# Mutating a minibinder against NusG

Target, the transcription termination/antitermination protein NusG (Terrabacteria group): MSKKWYIVQTYSGQENSVKDDLEHRIESMGFQDKILQILSPDEEYEEEKKDGKKVIKQRKMFPGYVFVEMEVDKEVDERAWFMVRNTPKVTGFLGSSGNGTKPNPVPQSEMNEILLRIGKMEKPSFEFNVGDKVLITTGSWRDTIASISAINPEKEMVTVLVEMFGRLTPLELNFSEVKKIEA

Starting binder, 69 residues: SSFERIEARLRELAETISHRDLLAYLRIYDVIAELRARDPDRRAEARELRRFIRQMRREARRAMRRAAQ

Folding the sequences together gives this model.
Amino acid sequence: MSKKWYIVQTYSGQENSVKDDLEHRIESMGFQDKILQILSPDEEYEEEKKDGKKVIKQRKMFPGYVFVEMEVDKEVDERAWFMVRNTPKVTGFLGSSGNGTKPNPVPQSEMNEILLRIGKMEKPSFEFNVGDKVLITTGSWRDTIASISAINPEKEMVTVLVEMFGRLTPLELNFSEVKKIEA
Amino acid sequence: SSFERIEARLRELAETISHRDLLAYLRIYDVIAELRARDPDRRAEARELRRFIRQMRREARRAMRRAAQ
């Protein structure tokens, strides 16, 4: 089973209504195994009033858009796709307006950064194994792919091997400083 | 690198989808750049991504204006 994220266009201001309608239609038409998640992310911001008081307000992170995670065998299930497109106030899938009819997915790695940003998600808890490939996300080795050579679960540290001038150099990193790679 | 992957993907999208749709996709990477900018260790990569997004946005808007003439 493969899952992909797509962007659904709506009229601005209608994102919550579309999300609610989609959730209802998924349930009533039995699309729970085809449409897995629907997100209309908000972000919080502080606004300082004239009297110096601060209030927390909400705004849409992506006005006019809703994210939909769909199950994909070879391509999006046509019945599920049609149902989404026919939901009131939906104007279509982003990226399906050109010569192709298929929507353009958002890569999972980018969606994960958005999912983390919506602020209330737990930090990823990774189960690392020696030999796993990881992406280094901080420091001078940022964006380097390296193999795990040692793991200290109690201190939440991994040792990775990075290549420099043909030598493998051990580098000790926190779990939060690496990202496991699918492979 | 992460930036090189994003750059390659956005350049490919610019050739395969409408400029309006590309502008919408660029908003996703605006959010990613903002998240990276909050991390002191990722500020340089956030600046690099923001610069590229601004370039892509300007190119898309210019192309849309020329098509409208």

The site on the target combined strand residues I7, Q9, Y65 and F67, loop residues including M61, F62, L94 to S97, N104, P105 and P107, and a helix bearing S109, E110, E113, I114 and R117. The starting binder met it mainly through helix 2, with R5 and R9 reaching over from helix 1.

All structures and binding effects here came from computation, not from measurement. Each trial was built on the best design so far and compared with it; mutations are always the binder's.

## Trial 1: R27E

The outcome of R27E was a predicted gain in binding. In helix 2, R27 had only grazed target F62, P63 and Y65, whereas E27 hydrogen-bonded to target Y65. A carboxylate is a good acceptor for a tyrosine hydroxyl, which may explain the gain. Binder Y25 also traded its packing against target N104 for a hydrogen bond to the target L94 backbone. R27E was carried forward.

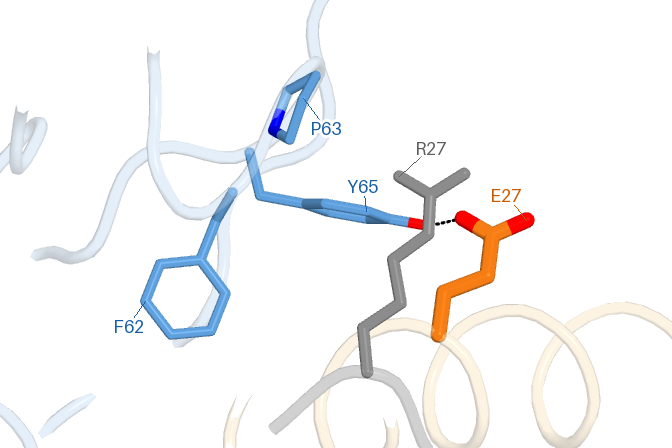
R27E near target F62, P63 and Y65, with the old side chain gray, the new one orange and target residues blue. Throughout, dashed lines are the polar contacts of just the one model drawn; the text counts only contacts that most of the models share.

## Trial 2: R5Q, I28Q, R38S

Checked in silico, R5Q, I28Q and R38S looked like a large downgrade and were dropped. The binder docked differently. Q28 lay against target P105 and P107, away from the I7, F62 and Y65 patch that I28 had covered. S38 bonded to target Y65 in place of R38's salt bridge with target E43, and position 5 made no lasting contact either way. A polar amide facing a hydrophobic patch was a plausible cause, though not isolated.

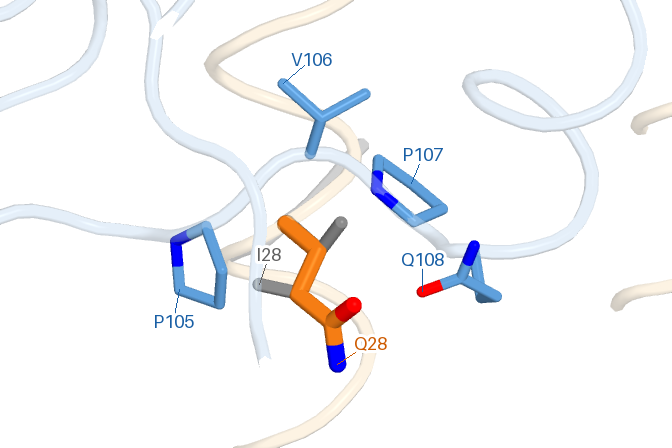
I28Q with target P105 to Q108, the old binder superposed on the new pose.

## Trial 3: A24M

A24M, placed in the best design so far, shifted predicted binding sharply downward and was discarded. In helix 2, A24 had nestled against target Y65 and L94. M24 lay against target G95 and S96 instead, the binder shifted, and Y25 and E27 lost their hydrogen bonds to target L94 and Y65. Methionine was probably too long for the space.

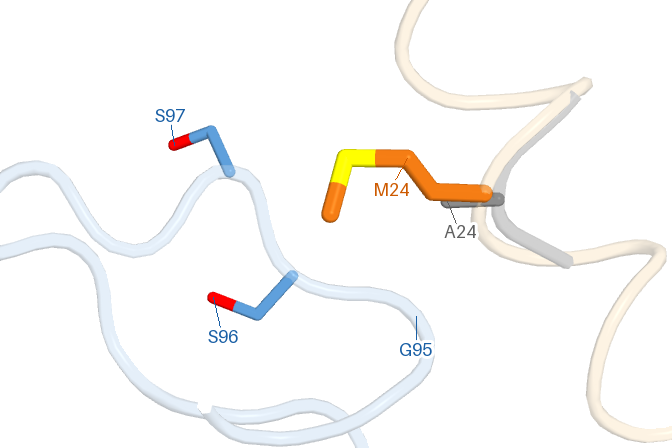
A24M with target G95, S96 and S97, the old binder superposed on the new pose.

## Trial 4: Y25K

With Y25K, the binder was predicted to bind far more weakly, so tyrosine stayed. Its ring had rested on target L94, and it had hydrogen-bonded to the target backbone at L94 and N104. K25 bonded to target N86 in a different binding arrangement. A flexible, charged lysine apparently could not replace that combination of packing and bonding.

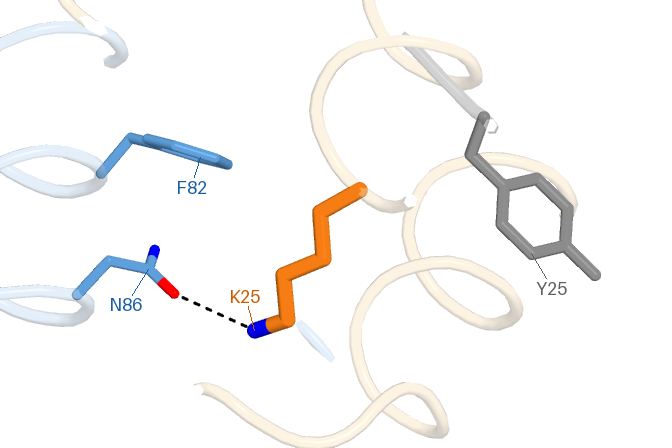
Y25K with target F82 and N86, the old binder superposed on the new pose.

## Trial 5: A24E, R38Y

The outcome of A24E and R38Y was a large predicted loss of binding, and neither was kept. The binder reoriented, with E24 just brushing target G95, S97 and N104, and Y38 lying against target P63 without the old salt bridge to target E43. Glutamate seemed ill suited to alanine's snug, nonpolar spot, but either mutation could have contributed.

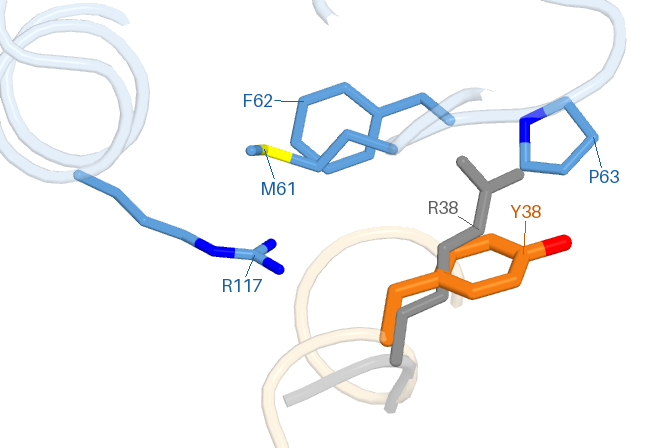
R38Y with target M61, F62, P63 and R117, the old binder superposed on the new pose.

## Trial 6: S18N, A24F, R36Y

S18N, A24F and R36Y looked like a downgrade in the model and were set aside. Loop residue 18 lost its hydrogen bond to target S97. F24 touched target Q9 and L94 but left Y65, and Y36 leaned on target E113 without arginine's salt bridge. Lost polar contacts and added bulk were both possible causes.

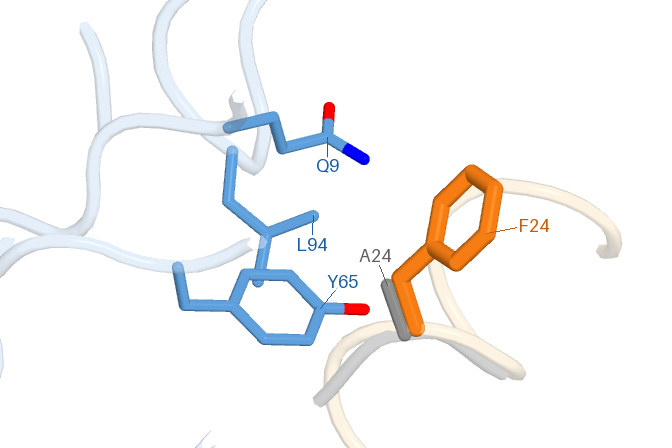
A24F with target Q9, Y65 and L94.

## Trial 7: I17M, R38T

I17M and R38T left predicted binding about where it was and were not adopted. In the loop, M17 settled against target N104, which I17 had scarcely reached. T38 made no lasting contact, shedding both the salt bridge to target E43 and the proximity to positively charged target R59. Those effects may have cancelled, and R38 appeared dispensable.

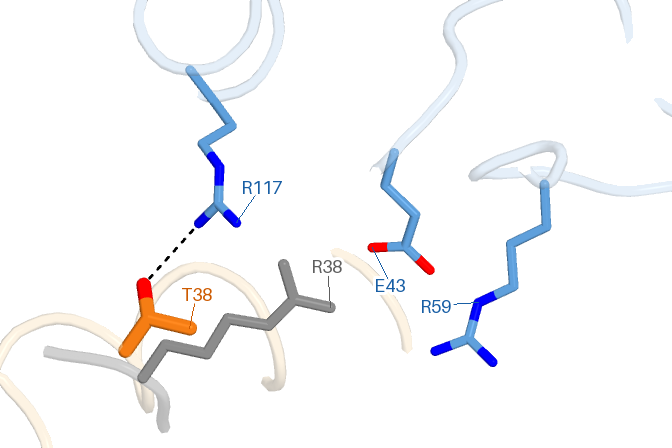
R38T with target E43, R59 and R117.

## Trial 8: A24V, R36Q

The binder carrying A24V and R36Q was expected to bind more weakly and was dropped. V24 retained contact with target Y65 and L94, but binder Y25 lost its hydrogen bond to the target L94 backbone. Q36 held target E113 by a neutral hydrogen bond in place of a salt bridge. Crowding by the branched valine, the missing charge, or both could have been responsible.

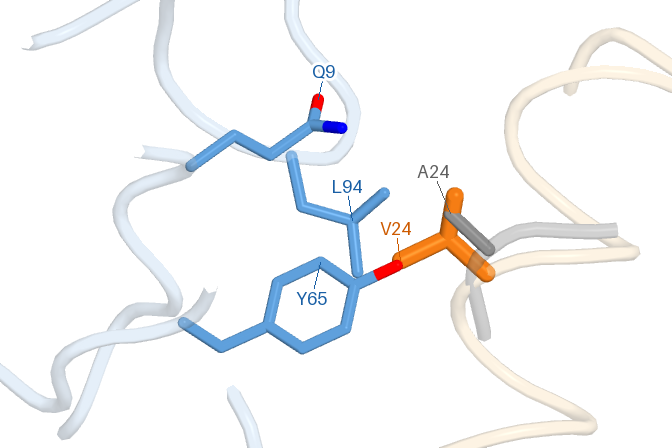
A24V with target Q9, Y65 and L94.

## Trial 9: E27D, V31A

The outcome of E27D and V31A was a steep fall in computed binding, and both were rejected. Each shortened a helix 2 side chain. D27 hardly reached target Y65 and lost the hydrogen bond, while A31 kept target F62 but let go of M61. Reach probably mattered, although the two effects were not separated.

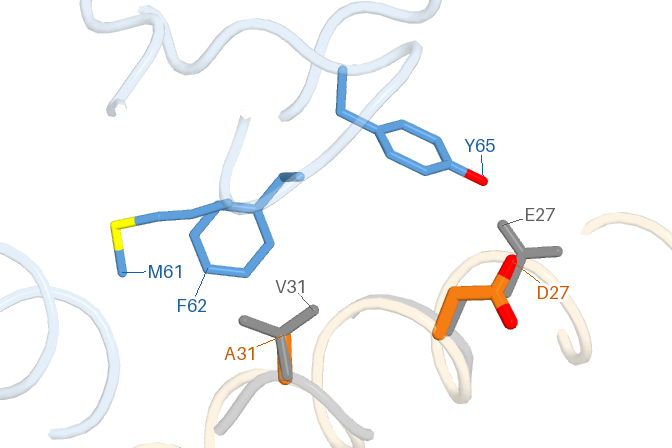
V31A and E27D with target M61, F62 and Y65.

## Trial 10: E27Q

Checked computationally, E27Q looked like a downgrade, so E27 remained. Q27 still hydrogen-bonded to target Y65, and the contacts alone did not explain the loss. A charged carboxylate may simply accept that bond more strongly than a neutral amide.

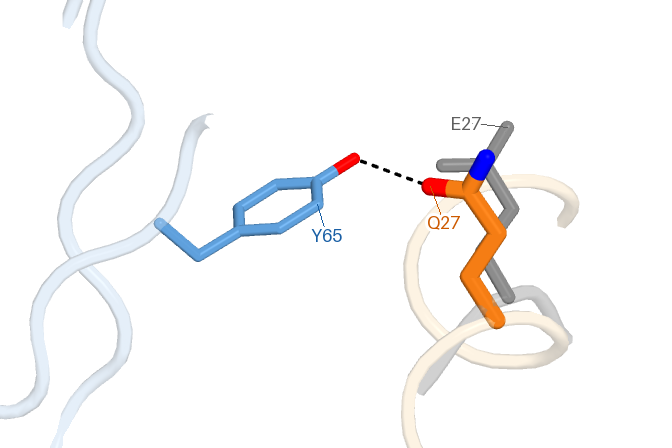
E27Q with target Y65.

## Trial 11: A24E, I32L, E34F

A24E, I32L and E34F together moved predicted binding far in the unfavorable direction and were discarded. In a changed docking arrangement, E24 left target Y65 and L94 and hydrogen-bonded to target S97 and N104. L32 touched target V106 as well as E110, and F34 found no regular partner where E34 had sat near like-charged target E43. The new bonds evidently did not make up for the displacement.

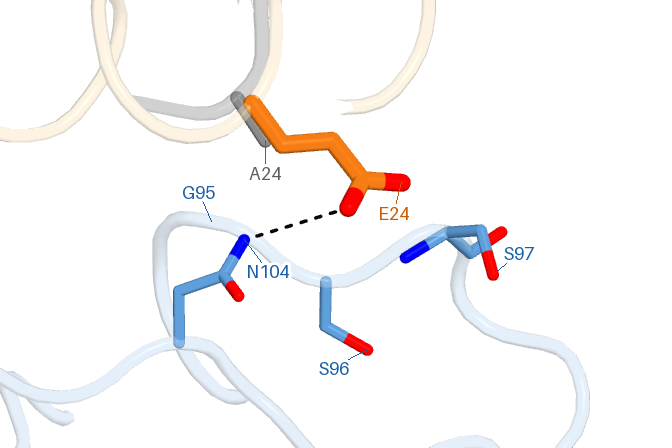
A24E with target G95, S96, S97 and N104, the old binder superposed on the new pose.

## Trial 12: R5M, R9E, V31I

With R5M, R9E and V31I, the binder was modelled to bind much more weakly, and none was retained. In helix 1, M5 only skimmed target S109, and E9 stayed against target P107 but lost R9's hydrogen bond to the target P105 backbone. I31 kept target F62 but not M61. Removing positive charge near acidic target E110 may have hurt, as may the extra bulk at 31.

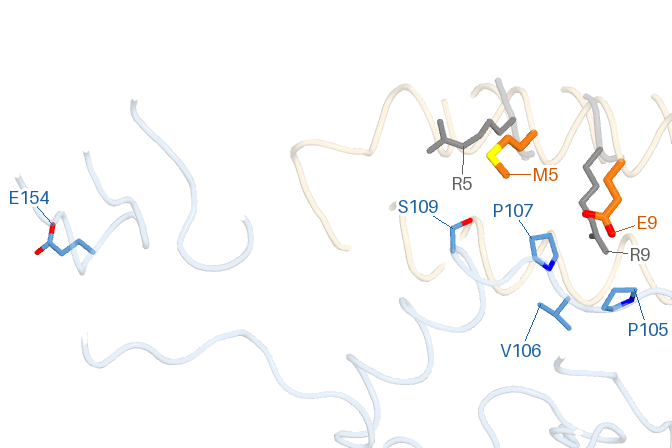
R9E and R5M with target P105, V106, P107, S109 and E154.

## Trial 13: R9K, A24G

The outcome of R9K and A24G was a predicted gain in binding, and both were carried forward. Each made less contact than before: K9 gave up target P105 and P107 and just grazed N104, while G24 only lightly touched target Y65 and L94. Binder I28, however, now reached target F67. Removing the methyl group at 24 may have let helix 2 seat more closely, but neither mutation was tested alone.

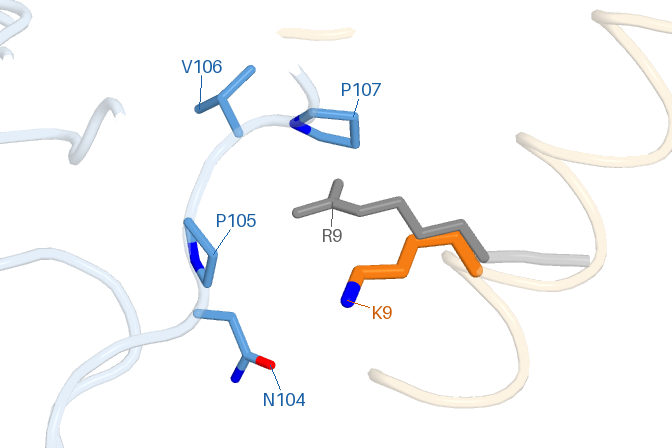
R9K with target N104 to P107.

## Trial 14: K9M, I28K, I32A

In silico, K9M, I28K and I32A looked like a severe downgrade and were dropped. No reliable binding arrangement emerged, so the new contacts could not be read. I28 had covered target I7, F62, Y65 and F67, I32 had rested on target E110, and K9 had been marginal. Burying a lysine in that hydrophobic patch would probably be costly, and alanine offered less packing surface.

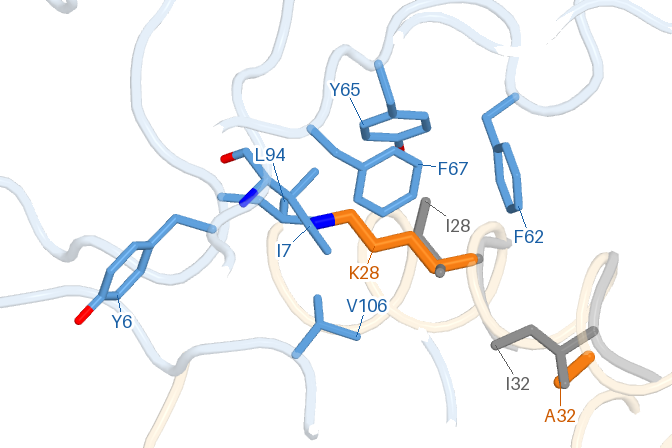
I28K and I32A near target I7, F62, Y65 and F67, the variant superposed on the earlier design's pose.

## Trial 15: R5E, E27R

R5E and E27R shifted predicted binding unfavorably and were not kept. By this stage R5 had formed a hydrogen bond with target S109 and a salt bridge with target E110; E5 made neither. R27 lay against target Y65 without hydrogen-bonding to it, consistent with trial 1. New bonds from binder S1 to target S109 and E110 apparently did not compensate.

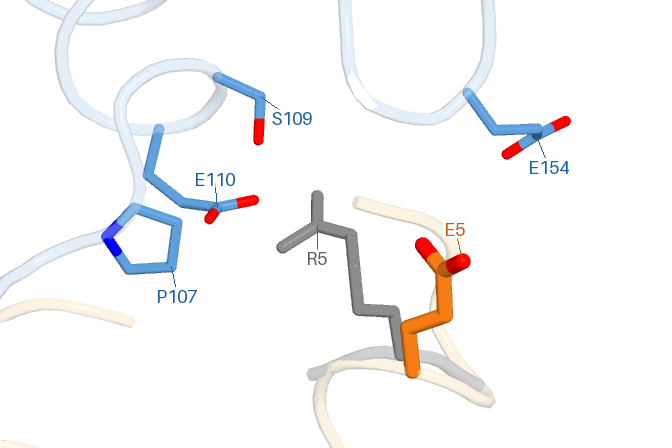
R5E with target P107, S109, E110 and E154.

## Trial 16: I28M, Y29L, R38L

The binder with I28M, Y29L and R38L was predicted to bind far more weakly and was discarded. The model could not place it with any certainty. Leucine could not reproduce Y29's hydrogen bond to target E110 or R38's salt bridge to target E43, and flexible methionine may have fitted the target's aromatic patch less well than I28. The cause remained unassigned.

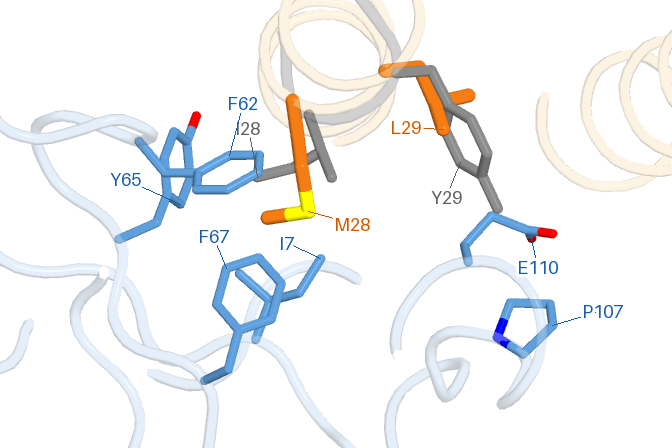
I28M and Y29L near target I7, F62, Y65, F67, P107 and E110, the variant superposed on the earlier design's pose.

## Trial 17: R36F

The outcome of R36F was a large loss of predicted binding, so arginine stayed. F36 touched target E113 but could not form the salt bridge, and farther along helix 2, binder D21 lost its contact with target L94 and its hydrogen bond to the target G95 backbone. This single mutation suggested that the charge pair helped hold the helix in place, in line with the R36Y and R36Q variants.

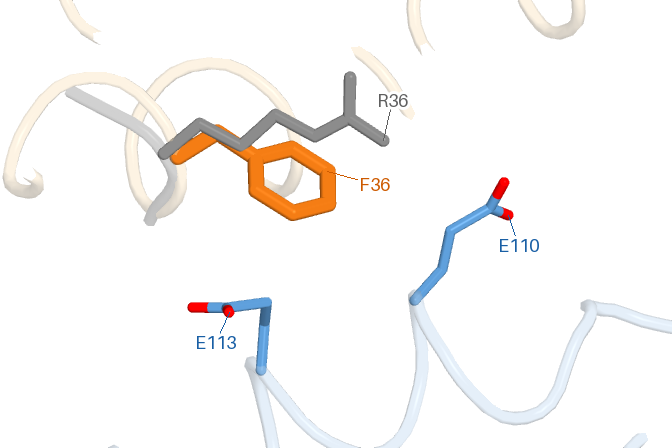
R36F with target E110 and E113, the old binder superposed on the new pose.

## Trial 18: E34D, L35I, R38E

Checked in the model, E34D, L35I and R38E looked like an upgrade, and all were kept. R38 had paired with target E43 but sat near positively charged target R59 and R117; E38 formed a salt bridge with R117 instead. I35 added target I114 to the M61 and R117 contacts of L35, while position 34 stayed without a lasting partner. Charge matching and fuller packing were both plausible contributors.

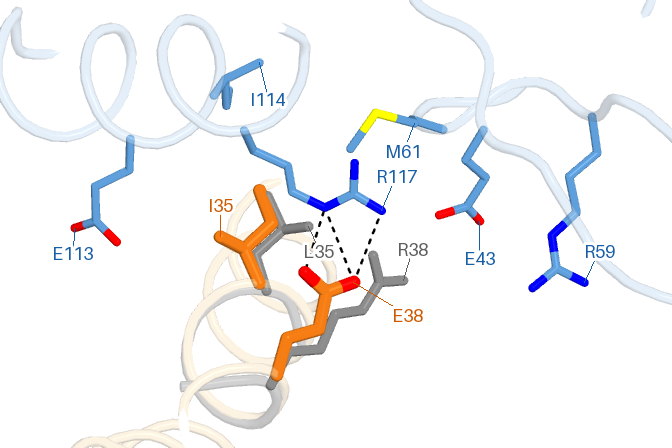
L35I and R38E with target E43, R59, M61, E113, I114 and R117.

## The resulting design

The best design overall carried R9K, A24G, R27E, E34D, L35I and R38E. It was predicted to bind far better than the start, with a confidently modelled interface.

Final binder: SSFERIEAKLRELAETISHRDLLGYLEIYDVIADIRAEDPDRRAEARELRRFIRQMRREARRAMRRAAQ

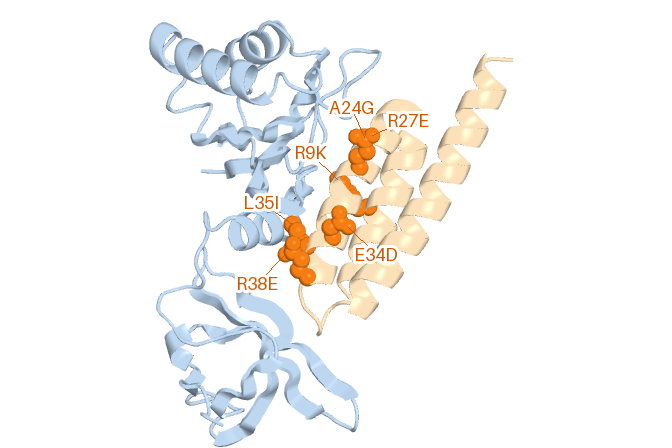
The whole final complex, target pale blue and binder pale orange, with side chains that differ from the start as orange spheres.

## What this target wants from a binder

The predictions favored a helix with a close-fitting nonpolar face: binder I28 over target I7, F62, Y65 and F67, V31 against target M61 and F62, and I32 and I35 reaching target I114. Binder position 25 favored tyrosine, which both packed and bonded to the target backbone, alongside D21 at the target's L94 to S97 loop. Binder position 24 did best as glycine or alanine; every variant with a larger residue there fared worse, although only methionine was tested alone.

Around that core, the predictions favored matched polar partners. The clearest were binder E27 for target Y65 and binder R36 for target E113, each supported by single mutations. Binder R5 and Y29 with target E110, and binder E38 with target R117, fitted the same pattern but were changed only in combinations.

The predictions argued against bulk at binder position 24, replacing the tyrosine at 25 with lysine, and removing the charge at 27 or 36. Less directly, they also disfavored polar residues at 28 and acidic ones at 5 and 9.